Designing a nanobody against YtxJ

The target is the bacillithiol system redox-active protein YtxJ, from Bacillaceae.

Target sequence: MPLKQIYEESEFKLILEKESAFLLFKHSLTCPISRGAFDQFTAYLEEHNEINGYYLTVQDSRPLSNFIANHFAIKHESPQIFYIKSGEVKWHTSHGEITKETIEKFTL

Starting nanobody, numbered sequentially along the chain: QLQLVESGGGLVQAGGSLRLSCTASGSPADMGWFRQGPGKEREFVAVIIFSNDNTYYVDSVKGRFTISRDNAKNTLYLQMNSLKSEDTAVYYCAALELDDSDDGYWGKGTRVTVSS

A model of the two together, with the target as the first chain:
Amino acid sequence: MPLKQIYEESEFKLILEKESAFLLFKHSLTCPISRGAFDQFTAYLEEHNEINGYYLTVQDSRPLSNFIANHFAIKHESPQIFYIKSGEVKWHTSHGEITKETIEKFTL
Amino acid sequence: QLQLVESGGGLVQAGGSLRLSCTASGSPADMGWFRQGPGKEREFVAVIIFSNDNTYYVDSVKGRFTISRDNAKNTLYLQMNSLKSEDTAVYYCAALELDDSDDGYWGKGTRVTVSS
Repeated sequence: MPLKQIYEESEFKLILEKESAFLLFKHSLTCPISRGAFDQFTAYLEEHNEINGYYLTVQDSRPLSNFIANHFAIKHESPQIFYIKSGEVKWHTSHGEITKETIEKFTL
Repeated sequence: QLQLVESGGGLVQAGGSLRLSCTASGSPADMGWFRQGPGKEREFVAVIIFSNDNTYYVDSVKGRFTISRDNAKNTLYLQMNSLKSEDTAVYYCAALELDDSDDGYWGKGTRVTVSS
């Protein structure tokens, strides 16, 4: 399963430089909806070896979470998922809309 | 504080039906159902999106379970049809706090036992 936790802004910037497309998930460890969304995200990645997934937890990496919101000018939420291609957010959604089905639909 | 109270669990024969209810105190954002079977981790079952009423399900319950809500009663439902022994679990209502996207709440759970 191509999934890795990231912690720091420098890690995220390196991914932006090196990866033409990837998924990024903001996870909250204190939110049941985020746990459900995270399970859907990992289920998607188990079936799609062609795309790398990354996640942060807001508890471990609040500064990185804030950097991402400011960098893309997209309001912070958790759970929140981003589909990023060539340094641009092509799709994002949050909360209960993060499912294997919606990820499949919007990463075509 | 958002409080969630589940009801409707019980003993049912395989092939049967149950409807679970969850009443929320306050104004949750999205709500959903999770379950924990014997010896298993708590797993996602279904979610309903309050802004547009879209629903999503774990694959194992698609076509058998229906999540819905009644805004006037501040109540979430899970209609469970064609129950199987593997659906035996404690079912938990869950909600996202509207004013704090990083936090949410669990209910106390309601037990569903499906006998063969």

All structures and binding effects described here are computed, and none has been measured.

Problem. Is the p.Asp30Asn + p.Ala94Tyr candidate a stronger binder than its parent, the starting nanobody?

Solution. No, it is predicted to be far weaker. Binder Ala94 rests against target Pro32, while binder Asp30 grazes target Ile33, His95 and Gly96. The candidate has no reliable pose. A tyrosine may be too large for the space beside the proline, but either substitution could be responsible.

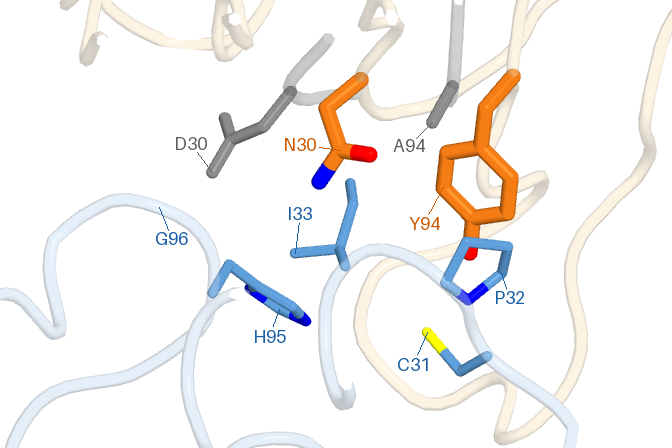
The p.Asp30Asn + p.Ala94Tyr sites, with old side chains in gray, new ones in orange, and target residues including Pro32, Ile33 and His95 in blue. In every panel, a dashed line is a polar contact in that particular model; the text follows the consensus of the predictions, so the two can differ.

Problem. Assuming p.Asp100Tyr were built, would it beat the parent at binding?

Solution. Probably not; it is expected to fall short. Binder Asp100 has no lasting contact with the target, yet with tyrosine there the complex cannot be modelled with confidence. The contacts do not explain this loss.

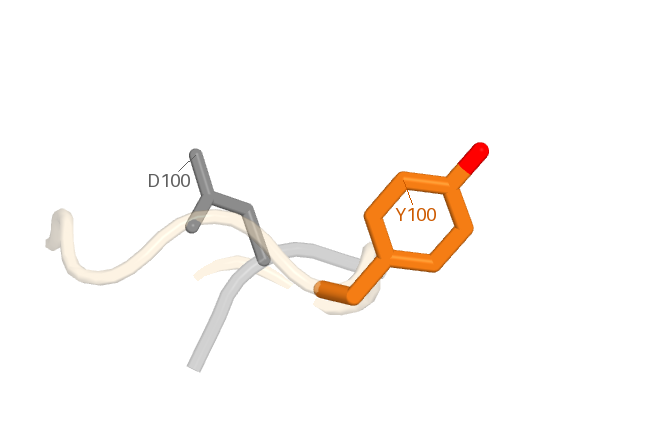
The p.Asp100Tyr site, with no target residue near enough to be drawn.

Problem. What is the binding consequence of p.Tyr56Ser + p.Gly104Trp?

Solution. Greatly reduced predicted binding. In the parent, Tyr56 lies across target Glu97, Thr99 and Thr102, and binder Gly104 forms a backbone-to-backbone hydrogen bond with target Thr30. No dependable pose emerges for the candidate. Serine would give up a broad packing surface, and tryptophan may force the backbones apart.

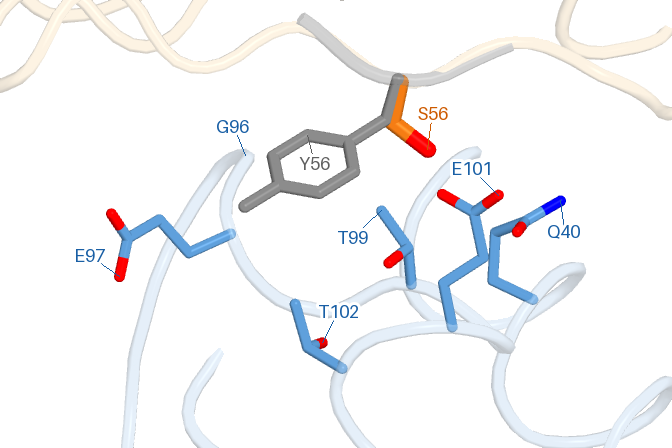
The p.Tyr56Ser substitution laid onto the parent's pose, near target Glu97, Thr99 and Thr102.

Problem. Is p.Asp53Gly + p.Leu96Ala + p.Asp100Tyr a stronger binder?

Solution. Yes, it is predicted to be stronger, and it becomes the parent. Binder Leu96 lies against target His95; in the candidate, Ala96 meets target Ile33 and the new Tyr100 takes over the histidine contact. Binder position 53 makes no steady contact either way. Since p.Asp100Tyr alone is unfavorable, the smaller alanine may be making room for the ring, although a contribution from the glycine cannot be excluded.

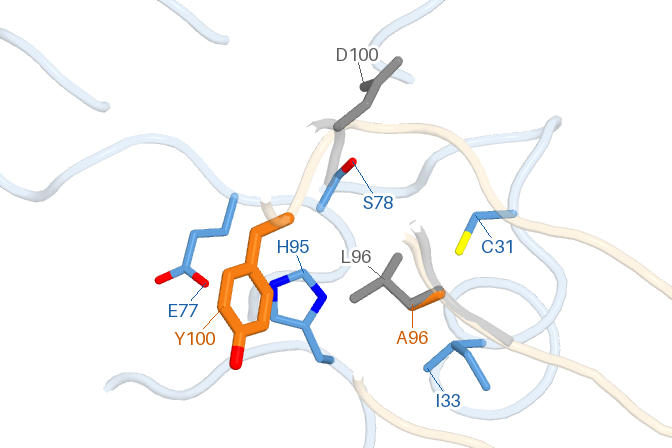
The p.Leu96Ala + p.Asp100Tyr sites, with target Ile33 and His95.

Problem. If built, would p.Val47Tyr + p.Ile49Ala + p.Asp102Tyr outdo this parent?

Solution. Probably not; it is predicted to fall far short, and its placement is uncertain. Binder Asp102 forms a salt bridge with target Arg62, touches Val58, and hydrogen-bonds with Ser28, Thr30, His76 and Ser78. A bulky, neutral tyrosine is unlikely to sustain that network. The other substitutions also disturb packing at target Gly96 and Glu97, so the cause may be shared.

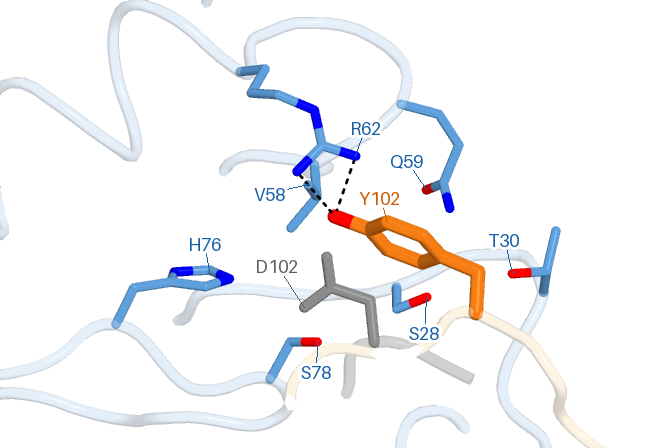
The p.Asp102Tyr site, with target Ser28, Arg62, His76 and Ser78.

Problem. What does p.Tyr56Leu + p.Asp103Leu do to binding?

Solution. Computed binding drops sharply, leaving no trustworthy pose. Leucine lacks the flat ring that binder Tyr56 lays over target Glu97, Thr99 and Thr102, and its side chain cannot hydrogen-bond to target Thr30, the partner of binder Asp103. Either loss could matter.

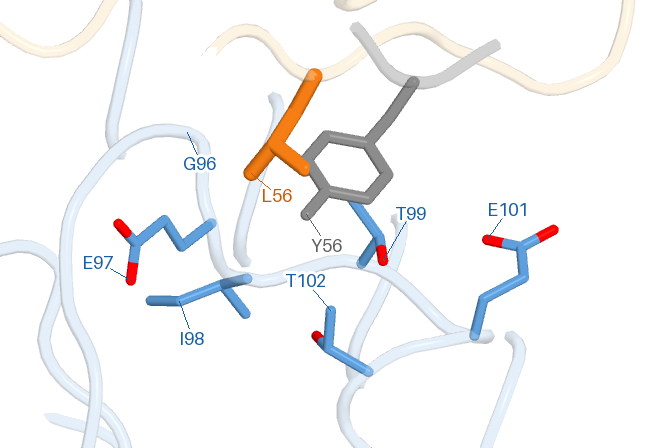
The p.Tyr56Leu site, with target Glu97, Thr99 and Thr102.

Problem. Does p.Ile49Val make a stronger binder?

Solution. Yes, modelled binding is stronger, and the substitution is carried forward. Valine covers target Gly96 and Glu97 just as isoleucine does, with one carbon fewer. Elsewhere, binder Asp30 gains contact with target Ile33, and binder Asn54 gains a hydrogen bond to target Glu97. The shorter side chain may let the surfaces settle closer.

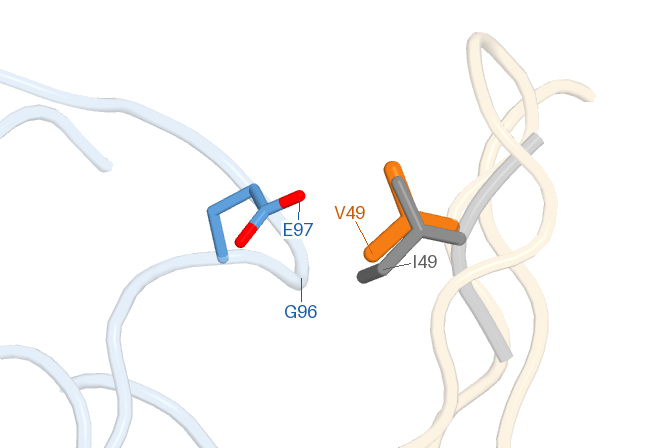
The p.Ile49Val site, with target Gly96 and Glu97.

Problem. Assuming p.Asn54Ser + p.Gly104Asn were made, would it bind better than the parent?

Solution. Probably not; much weaker binding is expected, with no clear docking position. Serine may be too short to keep the bond from binder Asn54 to target Glu97. Any side chain at binder Gly104 could also hinder its close backbone approach to target Thr30.

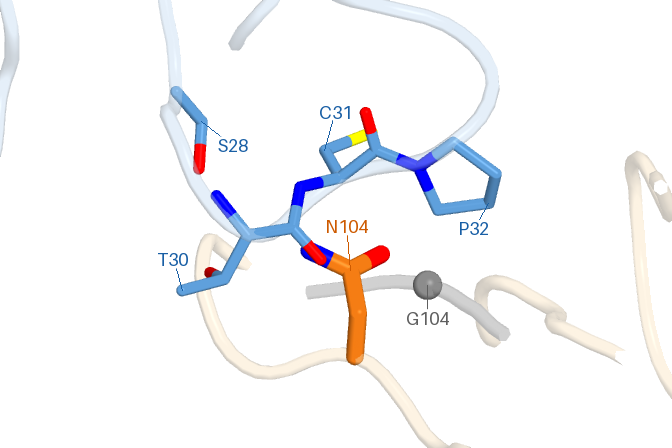
The p.Gly104Asn site, with target Thr30, Cys31 and Pro32.

Problem. How does p.Tyr56Phe + p.Ser101Phe affect binding?

Solution. Predicted binding is reduced. Binder Phe56 preserves the ring packing and also touches target Gly96, but loses the hydrogen bond that the parent's tyrosine now makes to target Glu97. Binder Ser101 brushes target Ser78, whereas its replacement finds no steady partner. The missing tyrosine hydroxyl is a plausible cause, though it is not tested alone.

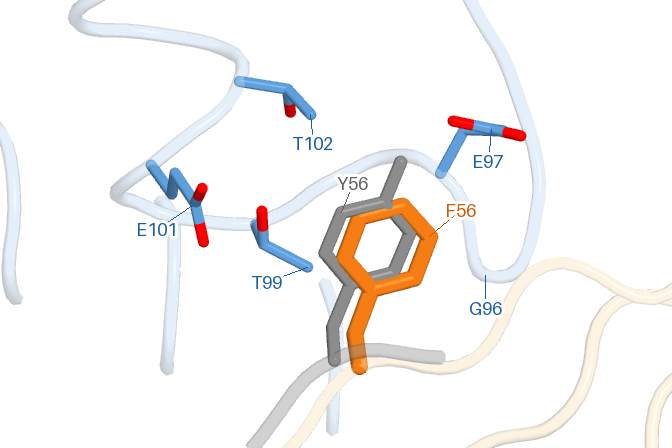
The p.Tyr56Phe site, with target Gly96, Glu97, Thr99 and Thr102.

Problem. Is the p.Val49Lys candidate a stronger binder?

Solution. No, it is computed to be much weaker. Lysine trades valine's packing at target Gly96 and Glu97 for a salt bridge to that glutamate and a hydrogen bond to target Ser94. Binder Asp30 also gains a bond to target His95. However, binder Arg42 and Phe44 lose their hold on the target helix at Arg35, Gly36 and Gln40, and binder Asp59 approaches the like charge of target Glu101. Fitting the long lysine appears to shift the nanobody, costing more than the new bonds return.

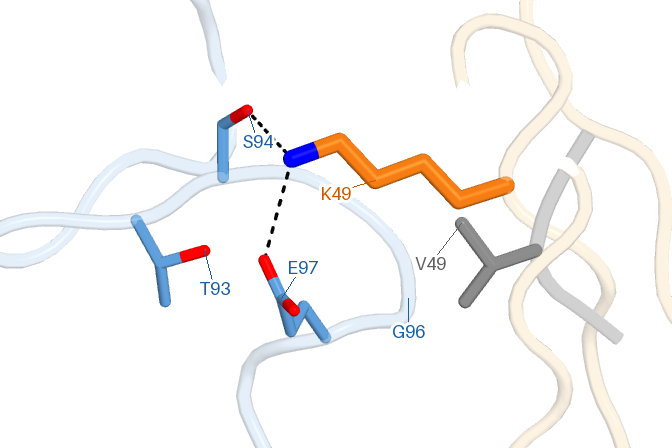
The p.Val49Lys site, with target Ser94, Gly96 and Glu97.

Problem. Would p.Tyr100His, if built, beat the parent?

Solution. Most likely, yes; predicted binding improves, and this candidate becomes the parent. Binder Tyr100 leans on target His95, whereas the new histidine contacts target Lys75 and hydrogen-bonds to it. A smaller ring with a nitrogen able to accept a hydrogen bond may suit this polar patch better.

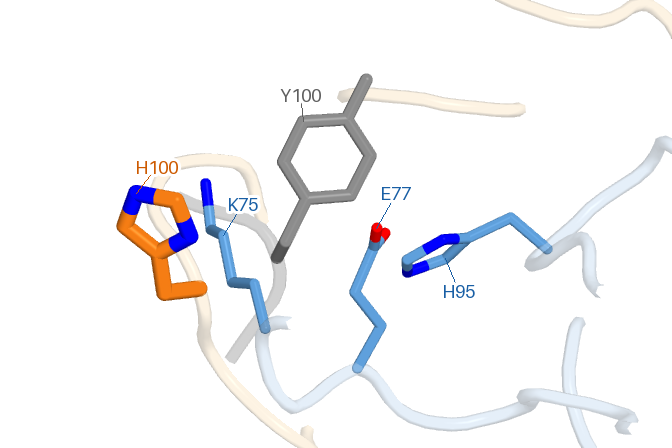
The p.Tyr100His site, with target Lys75, Glu77 and His95.

Problem. What is the consequence of p.Ala96Leu + p.Glu97Gly for binding?

Solution. Enhanced predicted binding, so both substitutions are kept. Binder Leu96 reaches target Cys31 and His95 as well as Ile33, the alanine's partner, and binder Tyr56 picks up target Glu101. In exchange, binder Asp30 and Tyr56 lose packing on target Ile33 and Gly96 respectively, and binder His100 loses its bond to target Lys75. Fuller hydrophobic packing may outweigh these losses. Binder position 97 has no steady contact before or after, but glycine could help by changing the loop's flexibility or charge.

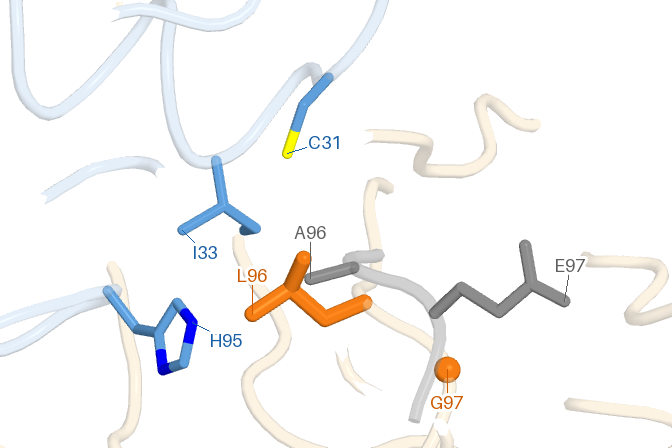
The p.Ala96Leu + p.Glu97Gly sites, with target Cys31, Ile33 and His95.

Problem. Does p.Asp30Ala + p.Asn52Asp + p.Leu96Ala bind more strongly?

Solution. No, it is predicted to bind far more weakly and cannot be placed reliably. The parent's Asp30 now hydrogen-bonds to the backbone of target Gly96, which an alanine side chain cannot do. Binder Asn52 bonds to target Glu97, which would tend to repel an aspartate. Shortening binder Leu96 would also sacrifice packing, so each substitution is a possible cause.

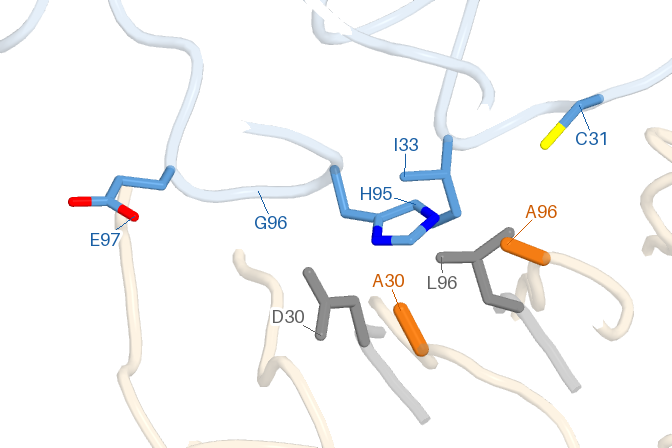
The p.Asp30Ala + p.Leu96Ala sites, with target Cys31, Ile33, His95 and Gly96.

Problem. Assuming p.Val49His + p.Tyr56Gln + p.His100Tyr were built, would it surpass the parent?

Solution. Probably not; computed binding falls far behind, without a settled pose. Histidine may crowd target Gly96 and Glu97, where valine fits, and glutamine lacks the aromatic face of binder Tyr56. Binder His100 now rests on target His95, where a tyrosine might compete with binder Leu96. That would agree with the earlier p.Asp100Tyr result, though these effects are not separated here.

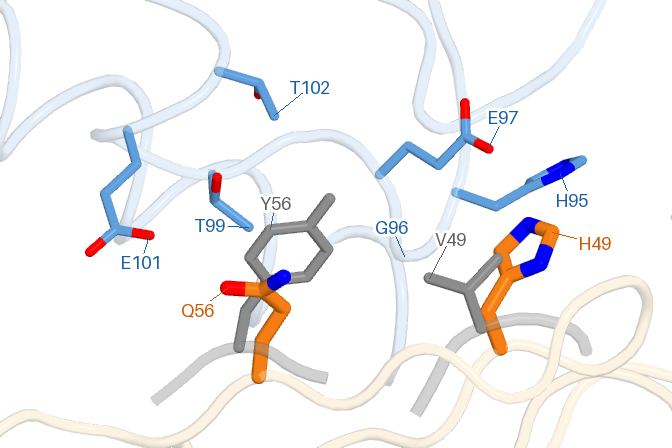
The p.Val49His + p.Tyr56Gln sites, with target Gly96, Glu97, Thr99 and Thr102.

Problem. What happens to binding with p.Ala95Arg + p.Asp102Leu + p.Tyr105Phe?

Solution. It is predicted to fall steeply, and no convincing complex forms. Leucine resembles binder Asp102 in shape but offers neither charge for target Arg62 nor side-chain hydrogen bonds for His76 and Ser78. Binder Ala95 and Tyr105 only skim target Ile33 and Pro32 respectively, although a large arginine could add crowding of its own.

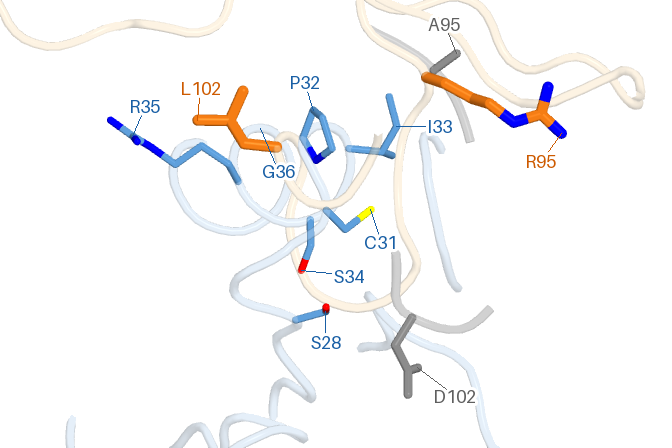
The p.Ala95Arg + p.Asp102Leu substitutions laid onto the parent's pose, near target Ser28, Pro32 and Ile33.

Problem. Is p.Gly104Ile a stronger binder than the parent?

Solution. No, it is modelled as far weaker, with no secure pose. This candidate isolates binder Gly104, previously changed only alongside other residues. Its backbone bond to target Thr30 probably needs the close approach or backbone angles that glycine allows and a branched side chain resists.

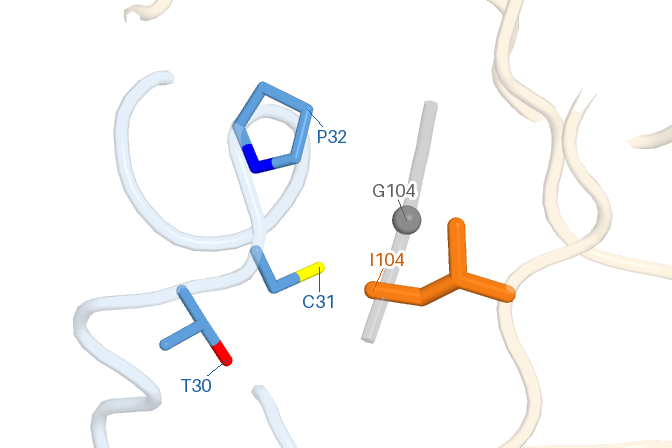
The p.Gly104Ile site, with target Thr30, Cys31 and Pro32.

Problem. If made, would p.Asp30Asn + p.Met31Trp + p.Leu96Ser bind better than the parent?

Solution. Probably not; it is expected to trail by a wide margin. Binder Asn30 keeps the bond to target Gly96 and adds contact with Ile33 and His95, while binder Trp31, like the methionine, hardly reaches target Ile33. Binder Ser96 retains only target Ile33 among leucine's partners, and binder Tyr56 loses target Glu101. Lost hydrophobic packing may contribute, but alanine serves at binder position 96 in earlier parents, so serine's polarity or the other substitutions may matter too.

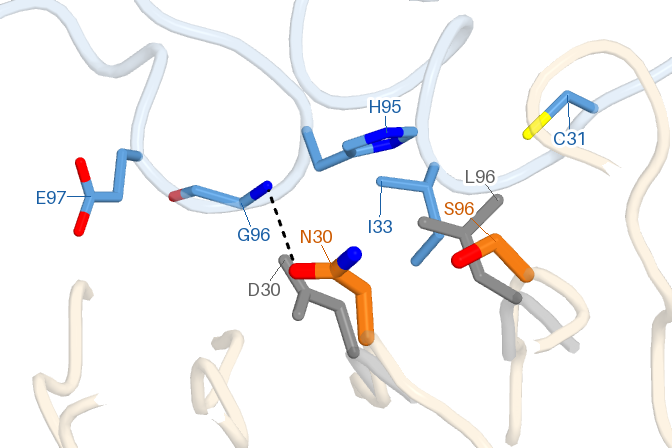
The p.Asp30Asn + p.Leu96Ser sites, with target Cys31, Ile33, His95 and Gly96.

Problem. What effect does p.Asp30His have on binding?

Solution. Predicted binding is greatly reduced, and the pose is unresolved. Binder Asp30 hydrogen-bonds to the backbone of target Gly96. A larger, mostly neutral ring probably cannot reproduce that geometry in the space available.

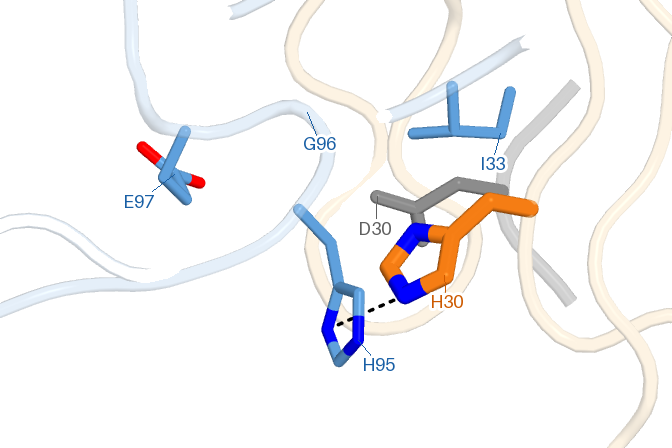
The p.Asp30His site, with target Ile33, His95 and Gly96.

The best design overall is p.Ile49Val + p.Asp53Gly + p.Glu97Gly + p.Asp100His relative to the start, with binder Leu96 restored. It is predicted to bind far better than the starting nanobody, and its interface is modelled with confidence.

Final sequence: QLQLVESGGGLVQAGGSLRLSCTASGSPADMGWFRQGPGKEREFVAVIVFSNGNTYYVDSVKGRFTISRDNAKNTLYLQMNSLKSEDTAVYYCAALGLDHSDDGYWGKGTRVTVSS

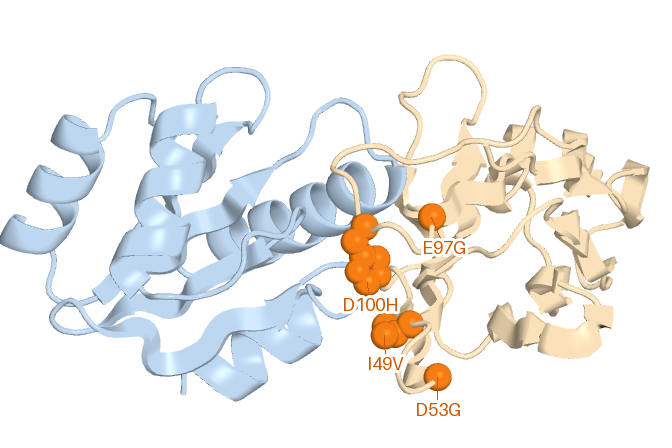
The whole final complex, with the target in pale blue, the binder in pale orange and side chains that differ from the start as orange spheres.

Around target Gly96 and Glu97, the predictions favor compact hydrophobic residues, binder Val47 and Val49, surrounded by hydrogen-bonding partners. Binder Asp30 meets the target backbone, while binder Asn52, Asn54 and Tyr56 bond to the glutamate. The tyrosine also spreads its ring over target Thr99, Glu101 and Thr102.

They also favor a small acidic residue at binder position 102, facing target Arg62, His76 and Ser78, followed by binder Asp103 and Gly104 to hold target Thr30. Binder Leu96 covers target Cys31, Ile33 and His95, and fares best in the company of binder Gly97 and His100. Binder Phe34, Arg42, Phe44, Ala94 and Trp106 line the target helix from Pro32 to Gln40, and binder Asp59 pairs with target Lys100.

The clearest things to avoid in the binder, each predicted to hurt on its own, are lysine at 49, histidine at 30, isoleucine at 104, and tyrosine at 100 in the starting Leu96 background. Combined substitutions also argue, less directly, against replacing binder Tyr56 or Asp102 or enlarging Ala94. Overall, the predictions favor a close fit across the whole site over an extra bond that disturbs it.